# A helical minibinder on the charged surface of phosphomannomutase

This site poses a problem of mixed charge. Lysines and arginines lie close to acidic side chains, with only small nonpolar patches among them, so a binder must offset the cost of displacing water while keeping like charges apart. The target was a phosphomannomutase from Actinomycetota, and the binder was a 68-residue miniprotein.

Target sequence: MTYELALFDLDDTLAPSKSKVHPEIVDMIVALTRVAQVGIISGGRFEQFDAQLLSSVDDAAALARIHVLPTCGTRYLVHDGAAWSEVYSEPLTDDESARAAAAVETSARELGLWEESTWGDRIELRGSQVTFSALGQEAPVDAKAAWDPDGAKKEKLRAAVAEQLPDLEVRSGGSTSVDITRKGIDKAYGVNRLLARLGLEPAQAVFFGDRLDEGGNDYPVISTGVPCIAVEGWEDTPAKVRAALPEAFA

Starting binder: QAAFGGDFNDDDFDDLYEMIDDGNYEAALDFIEELEAEFDDDMTDDQRDVLESARDLAEREYRRARRR

This is the structural model for those sequences.
Amino acid sequence: MTYELALFDLDDTLAPSKSKVHPEIVDMIVALTRVAQVGIISGGRFEQFDAQLLSSVDDAAALARIHVLPTCGTRYLVHDGAAWSEVYSEPLTDDESARAAAAVETSARELGLWEESTWGDRIELRGSQVTFSALGQEAPVDAKAAWDPDGAKKEKLRAAVAEQLPDLEVRSGGSTSVDITRKGIDKAYGVNRLLARLGLEPAQAVFFGDRLDEGGNDYPVISTGVPCIAVEGWEDTPAKVRAALPEAFA
Amino acid sequence: QAAFGGDFNDDDFDDLYEMIDDGNYEAALDFIEELEAEFDDDMTDDQRDVLESARDLAEREYRRARRR
């Protein structure tokens, strides 16, 4: 069986949590690009993909065959030979952005989490996402660490905002942050968009992930009809990939 | 280098990525310097490599933004 597209989760499938990818994984990806397209999809921001993985890939031919889907595919980037270039992003409407910003301010004030002053702006509108940073993004390391060390403030705020915005997705972000995006965006969304763009049927792709269990972040990919292979962590991934696409390693 | 003592956490990386994504490049570079000053002896080599890669990204994006 020959696959045209190999798809990967990022965290614990390719890279250790918050750490640089191991050289074996880089070698595996480069080898795979000789026989297939490679897609990487995660709930994280593009900057995480770059810092942990993409910056380690030096091979220009390999970069041209890698598809990057941050935020579960609400964004899609390819390498244009010089830089990672955004192909699309799924914007919030002006109404959605305005309602999100208002809901955050209202909820933060009611909970006593609207600080009198901040380091820089506390609300950022970034097309596909509204981000609230309770201290402002420019706050010092120690101030951010001290504000919500157990995550209870963020969780109270997240829940209150989510109650006001039933049509949007509300998640905890960084140290002081809550993120608001379109609802119904999971990894299945990004996988289906990429298959359509490449003109591929689900059976022509294979997905590798460490959380294909019910409730796991990779579980939605099963609904796409793409064959899914569970990995036990990034250390397991090369063996599973060699078994599924042996022609890349001949 | 000393073993990482558990003080440096996942939220620090998420804060950094958030700043870069939002175009707050100067703040991101200052934040990296703060992390290095406070936690350099506590970071693993792999974490330090990630931080260096993030610095490179922020510097590139900052230069690109300034050329307008």

All structures and binding outcomes here are computational predictions, not experimental measurements. Each mutant was compared with its parent, the best design up to that point, and every change was made in the binder.

## Helix 1 and the adjoining loop

The mutant Asn24→Lys + Leu57→Val was expected to be a much weaker binder. Lys24 traded a hydrogen bond to the target's Gln137 for a salt bridge with its Glu124. The shorter Val57 lost the packing against target Glu47 and only grazed Asp50. The new ion pair evidently did not compensate, although neither change could be blamed alone. The parent was kept.

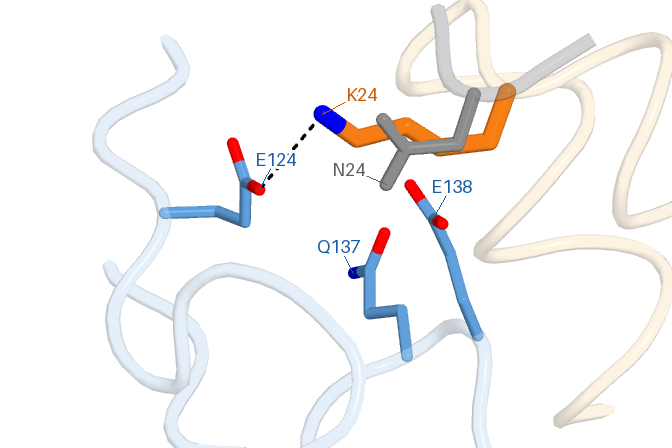
Asn24→Lys near target Glu124, Gln137 and Glu138, with the old side chain in gray, the new one in orange and target residues in blue. The close-ups each come from a single predicted structure, whose polar contacts are dashed; the description keeps to bonds found in a majority of the models.

Asp11→Phe + Asp22→Asn left predicted binding about the same, and neither change was retained. Position 11 gave up its salt bridge with target Lys154, and the neutral Asn22 lost the one with target Arg126 while still lying against it. New backbone hydrogen bonds from binder residues 4 and 9 may have offset these losses.

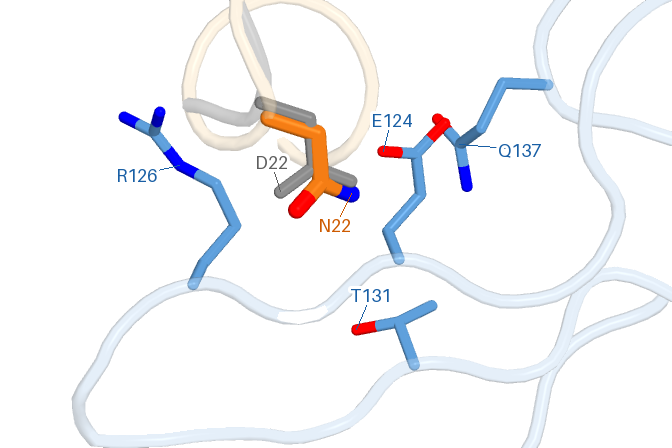
Asp22→Asn with target Glu124, Arg126, Thr131 and Gln137.

With Asp12→Tyr, the modelled interaction got stronger. The aspartate had made no lasting contact, whereas the tyrosine rested against target Ala145 and Ser175, small residues that a broad ring can cover. Binder Asp15 gained a salt bridge with target Lys144. Binder Glu18 exchanged its hydrogen bonds to target Ser133 and Gln137 for a salt bridge with Arg45 and a hydrogen bond to the Gly174 backbone. Both the added packing and the new ion pairs probably helped, and this mutant became the parent.

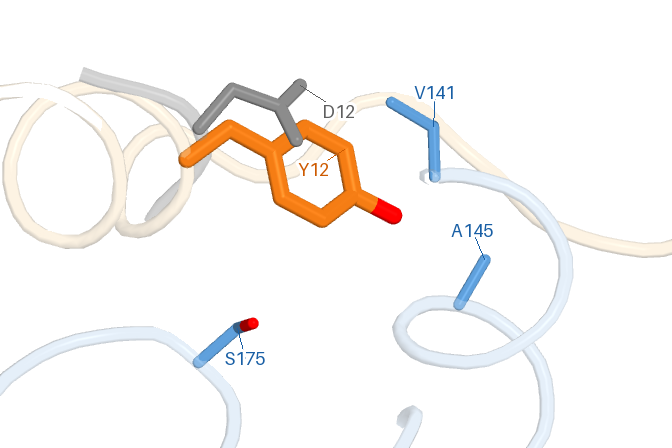
Asp12→Tyr with target Val141, Ala145 and Ser175.

## The contacts around target Ser175 and Val141

Asp11→Phe + Glu34→Gln was far inferior by the score and was dropped. In helix 2, Gln34 preserved the glutamate's contacts with target Pro140 and Val141. Phe11 again lost the salt bridge with target Lys154, and it now lay against target Ser175, which binder Tyr12 no longer touched. Competition between the neighboring rings could explain why Phe11 had been tolerated before Tyr12 arrived, but the accompanying changes also differed.

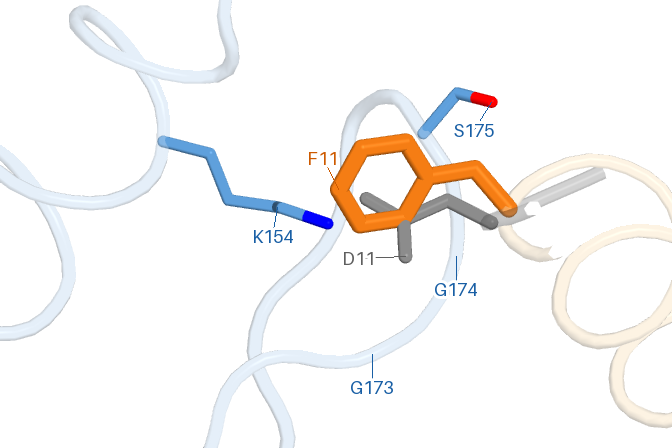
Asp11→Phe with target Lys154, Gly173, Gly174 and Ser175.

The predicted effect of Phe31→Tyr + Glu34→Ile was strongly negative, so the parent stayed. Phe31 had packed against target Val141 and Lys144, and Glu34 had formed a hydrogen bond to the Val141 backbone. An isoleucine side chain cannot make that bond, and a tyrosine hydroxyl is costly to bury without a partner. The model could not place this mutant reliably, so both explanations remained conjecture.

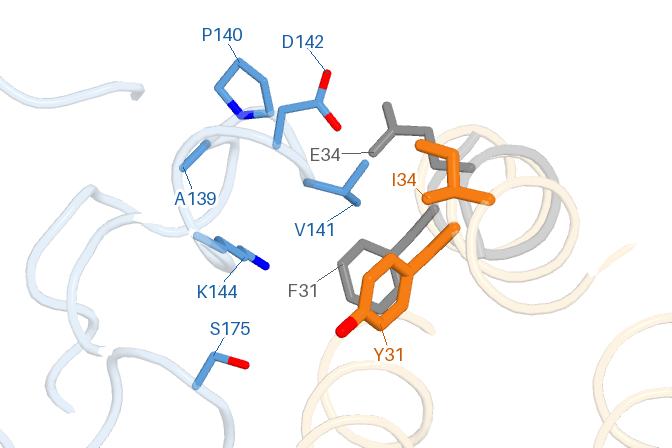
Phe31→Tyr + Glu34→Ile with target Pro140, Val141, Asp142 and Lys144.

## The surface around target Lys20, Arg45 and Glu47

Tyr17→Arg was predicted to weaken binding greatly and was discarded. This helix 1 tyrosine had covered target Glu47, Gln48 and Ala51, while the mutant yielded no dependable bound structure. Arginine might seem a good partner for Glu47, but it removes the aromatic ring and brings positive charge near target Lys18 and Arg45. Either could have contributed.

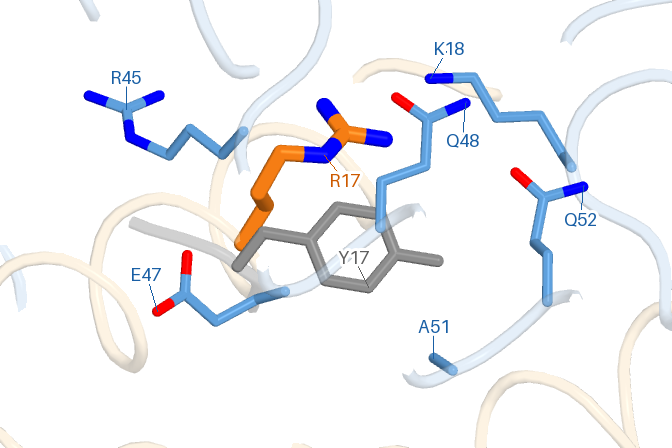
Tyr17→Arg laid onto the parent's pose, with target Lys18, Arg45, Glu47, Gln48 and Ala51.

Asp49→Glu made no appreciable difference to the modelled interaction. Both acids leaned against target Lys20 from helix 3, so the extra methylene apparently added nothing. Asp49 stayed.

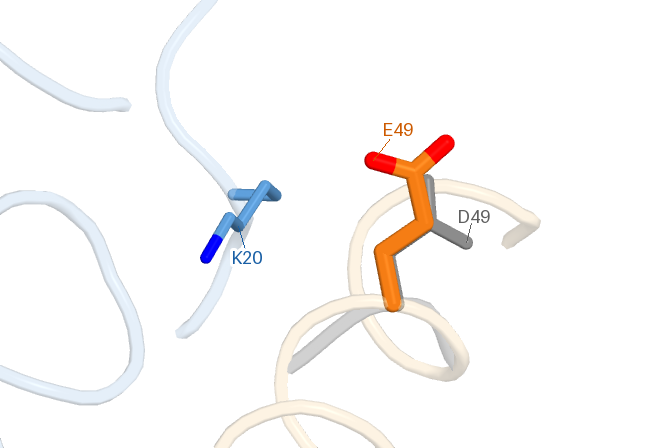
Asp49→Glu with target Lys20.

Tyr17→Phe + Asp21→Glu proved superior by the score. Phe17 kept the tyrosine's packing and also met target Lys18, suggesting that the hydroxyl was dispensable. The longer Glu21 retained salt bridges with target Arg45 and Arg126 and reached Arg75 as well, a good chemical match despite the nearby target Glu47. Binder Val50 gained packing, while binder Arg60 lost its salt bridge with target Asp50. Credit could not be divided between the changes, and both passed into the new parent.

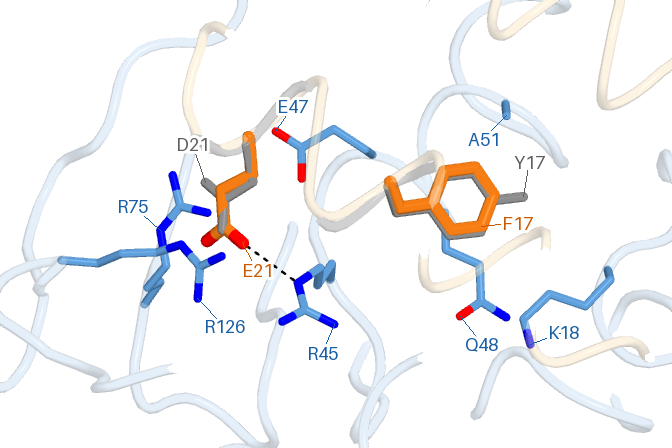
Tyr17→Phe + Asp21→Glu with target Lys18, Arg45, Glu47, Gln48, Ala51, Arg75 and Arg126.

## Polar side chains of helices 2 and 3

For Glu34→Gln + Glu36→Asp, the predicted effect was neutral, and the pair was not adopted. Gln34 again held the hydrogen bond to the target's Val141 backbone, and neither acid at position 36 engaged the target steadily. Position 34 thus seemed not to need a charge, which pointed more toward Phe11 as the cause of the earlier loss with Gln34.

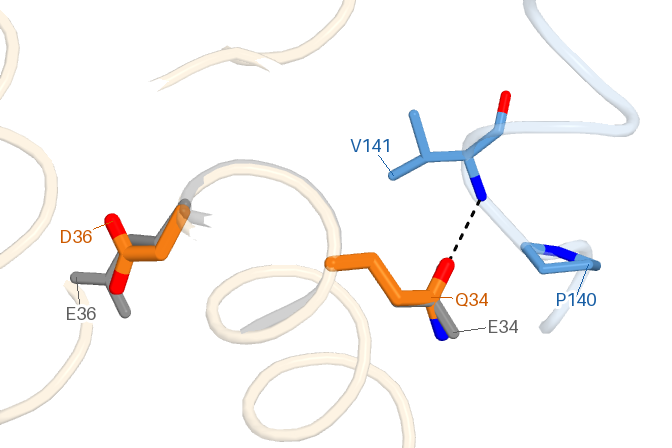
Glu34→Gln + Glu36→Asp with target Pro140 and Val141.

Ser53→Asn was expected to bind about as well as its parent. The amide kept hydrogen bonds to target Ser55 and the Ala51 backbone but lost the one to Lys20. Either small polar residue appeared adequate, and serine remained.

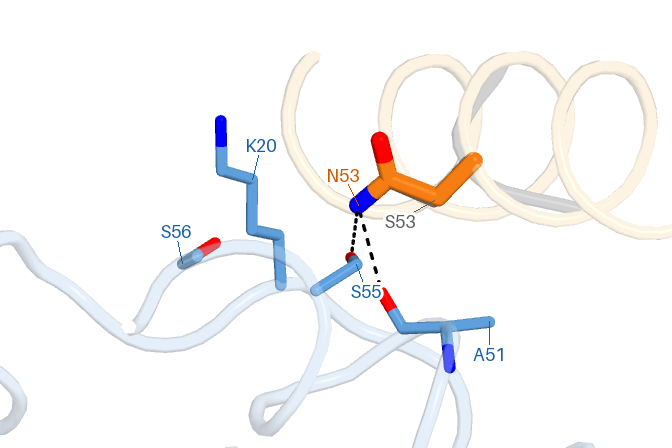
Ser53→Asn with target Lys20, Ala51, Ser55 and Ser56.

## The center of the interface and its rim

After Phe17→Trp, the modelled interaction got weaker, and phenylalanine was kept. The indole still covered target Glu47, Gln48 and Ala51, but touched Arg45 in place of Lys18. Binder Val50 also lost its packing against target Lys18 and Ala51, suggesting that the larger ring disturbed the fit of helix 3.

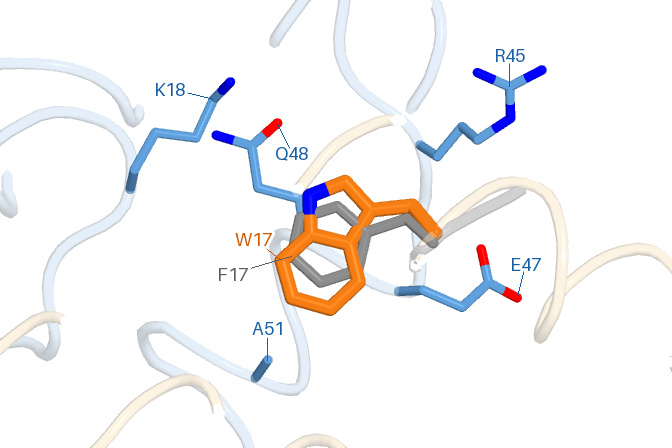
Phe17→Trp with target Lys18, Arg45, Glu47, Gln48 and Ala51.

Asp22→Pro was predicted to weaken binding and was set aside. The aspartate's salt bridge with target Arg126 and hydrogen bond to Gln137 gave way to glancing contacts. Because Asn22 had been tolerated in an earlier pair, lost charge was probably not the whole explanation. Proline also packed less closely and, lacking a backbone NH, may have distorted the end of helix 1.

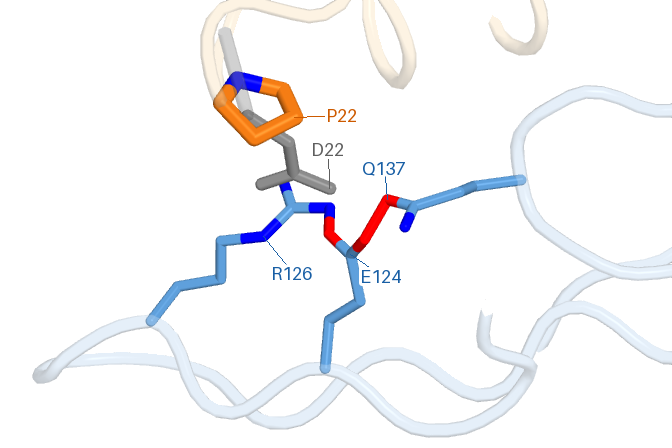
Asp22→Pro with target Glu124, Arg126 and Gln137.

Phe13→Glu + Asn24→Arg was expected to be a far weaker binder and was not carried forward. Glu13 scarcely reached target Lys18, against which the ring had packed. Arg24 paired with target Glu124 but lost the hydrogen bond to Gln137, and binder Glu18 lost its hydrogen bonds to target Gly174 and Ser177. This echoed the Lys24 mutant, although a positive charge at position 24 was never tested alone.

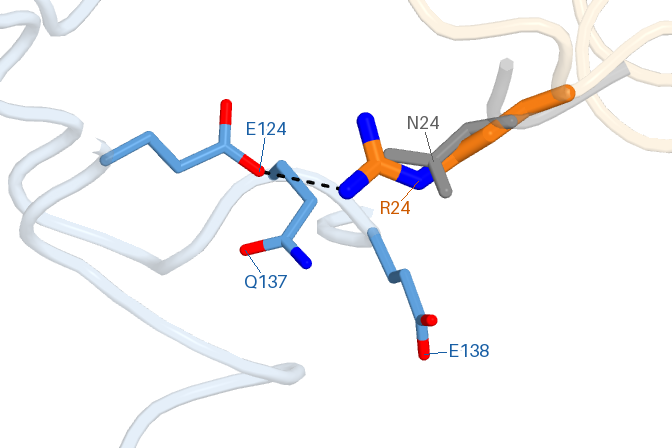
Asn24→Arg with target Glu124, Gln137 and Glu138.

Ala27→Val was level with the parent by the score. Both helix 2 side chains touched target Glu138, whose charged end offers little to extra hydrocarbon. Alanine was retained.

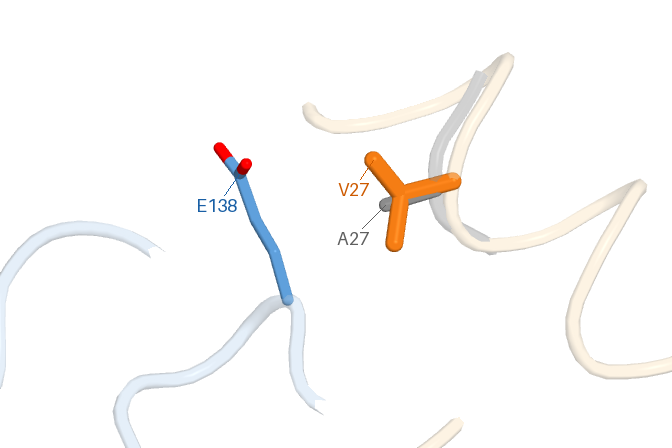
Ala27→Val with target Glu138.

Arg60→His left predicted binding essentially unchanged and was not adopted. In this parent, the helix 3 arginine only brushed target Asp50, so little was presumably lost when histidine made no lasting contact.

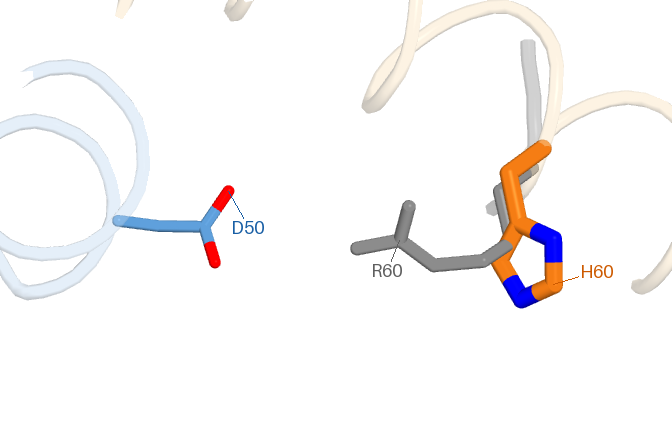
Arg60→His with target Asp50.

## What this target wants from a binder

The best design carried Asp12→Tyr + Tyr17→Phe + Asp21→Glu. It was expected to be a stronger binder than the starting design, and its interface was modelled with confidence.

Final binder: QAAFGGDFNDDYFDDLFEMIEDGNYEAALDFIEELEAEFDDDMTDDQRDVLESARDLAEREYRRARRR

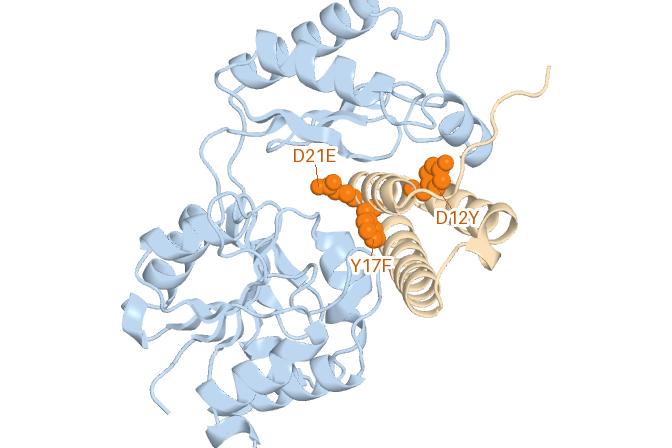
The final complex, with the target in pale blue, the binder in pale orange and side chains that differ from the start as orange spheres.

The predictions favored a helix 1 that combines acids with well-fitted aromatic rings. Binder Asp11, Asp14, Asp15, Glu18, Glu21 and Asp22 paired with the target's lysines and arginines, with Glu21 reaching the cluster of Arg45, Arg75 and Arg126. Tyrosine suited position 12 over target Ala145 and Ser175, and a ring of phenylalanine's size suited position 17 over target Glu47, Gln48 and Ala51.

Evidence from paired changes, which is less certain, favored keeping binder Phe13, Asn24, Phe31 and Leu57, along with a side chain at position 34 that can hydrogen-bond to the target's Val141 backbone. Positions 27, 36, 49, 53 and 60 tolerated the substitutions tried, without predicted gain.

The predictions argued against arginine or tryptophan at position 17 and proline at 22. More tentatively, they disfavored phenylalanine at 11 beside Tyr12, and a positive charge at 24, even one that forms a salt bridge.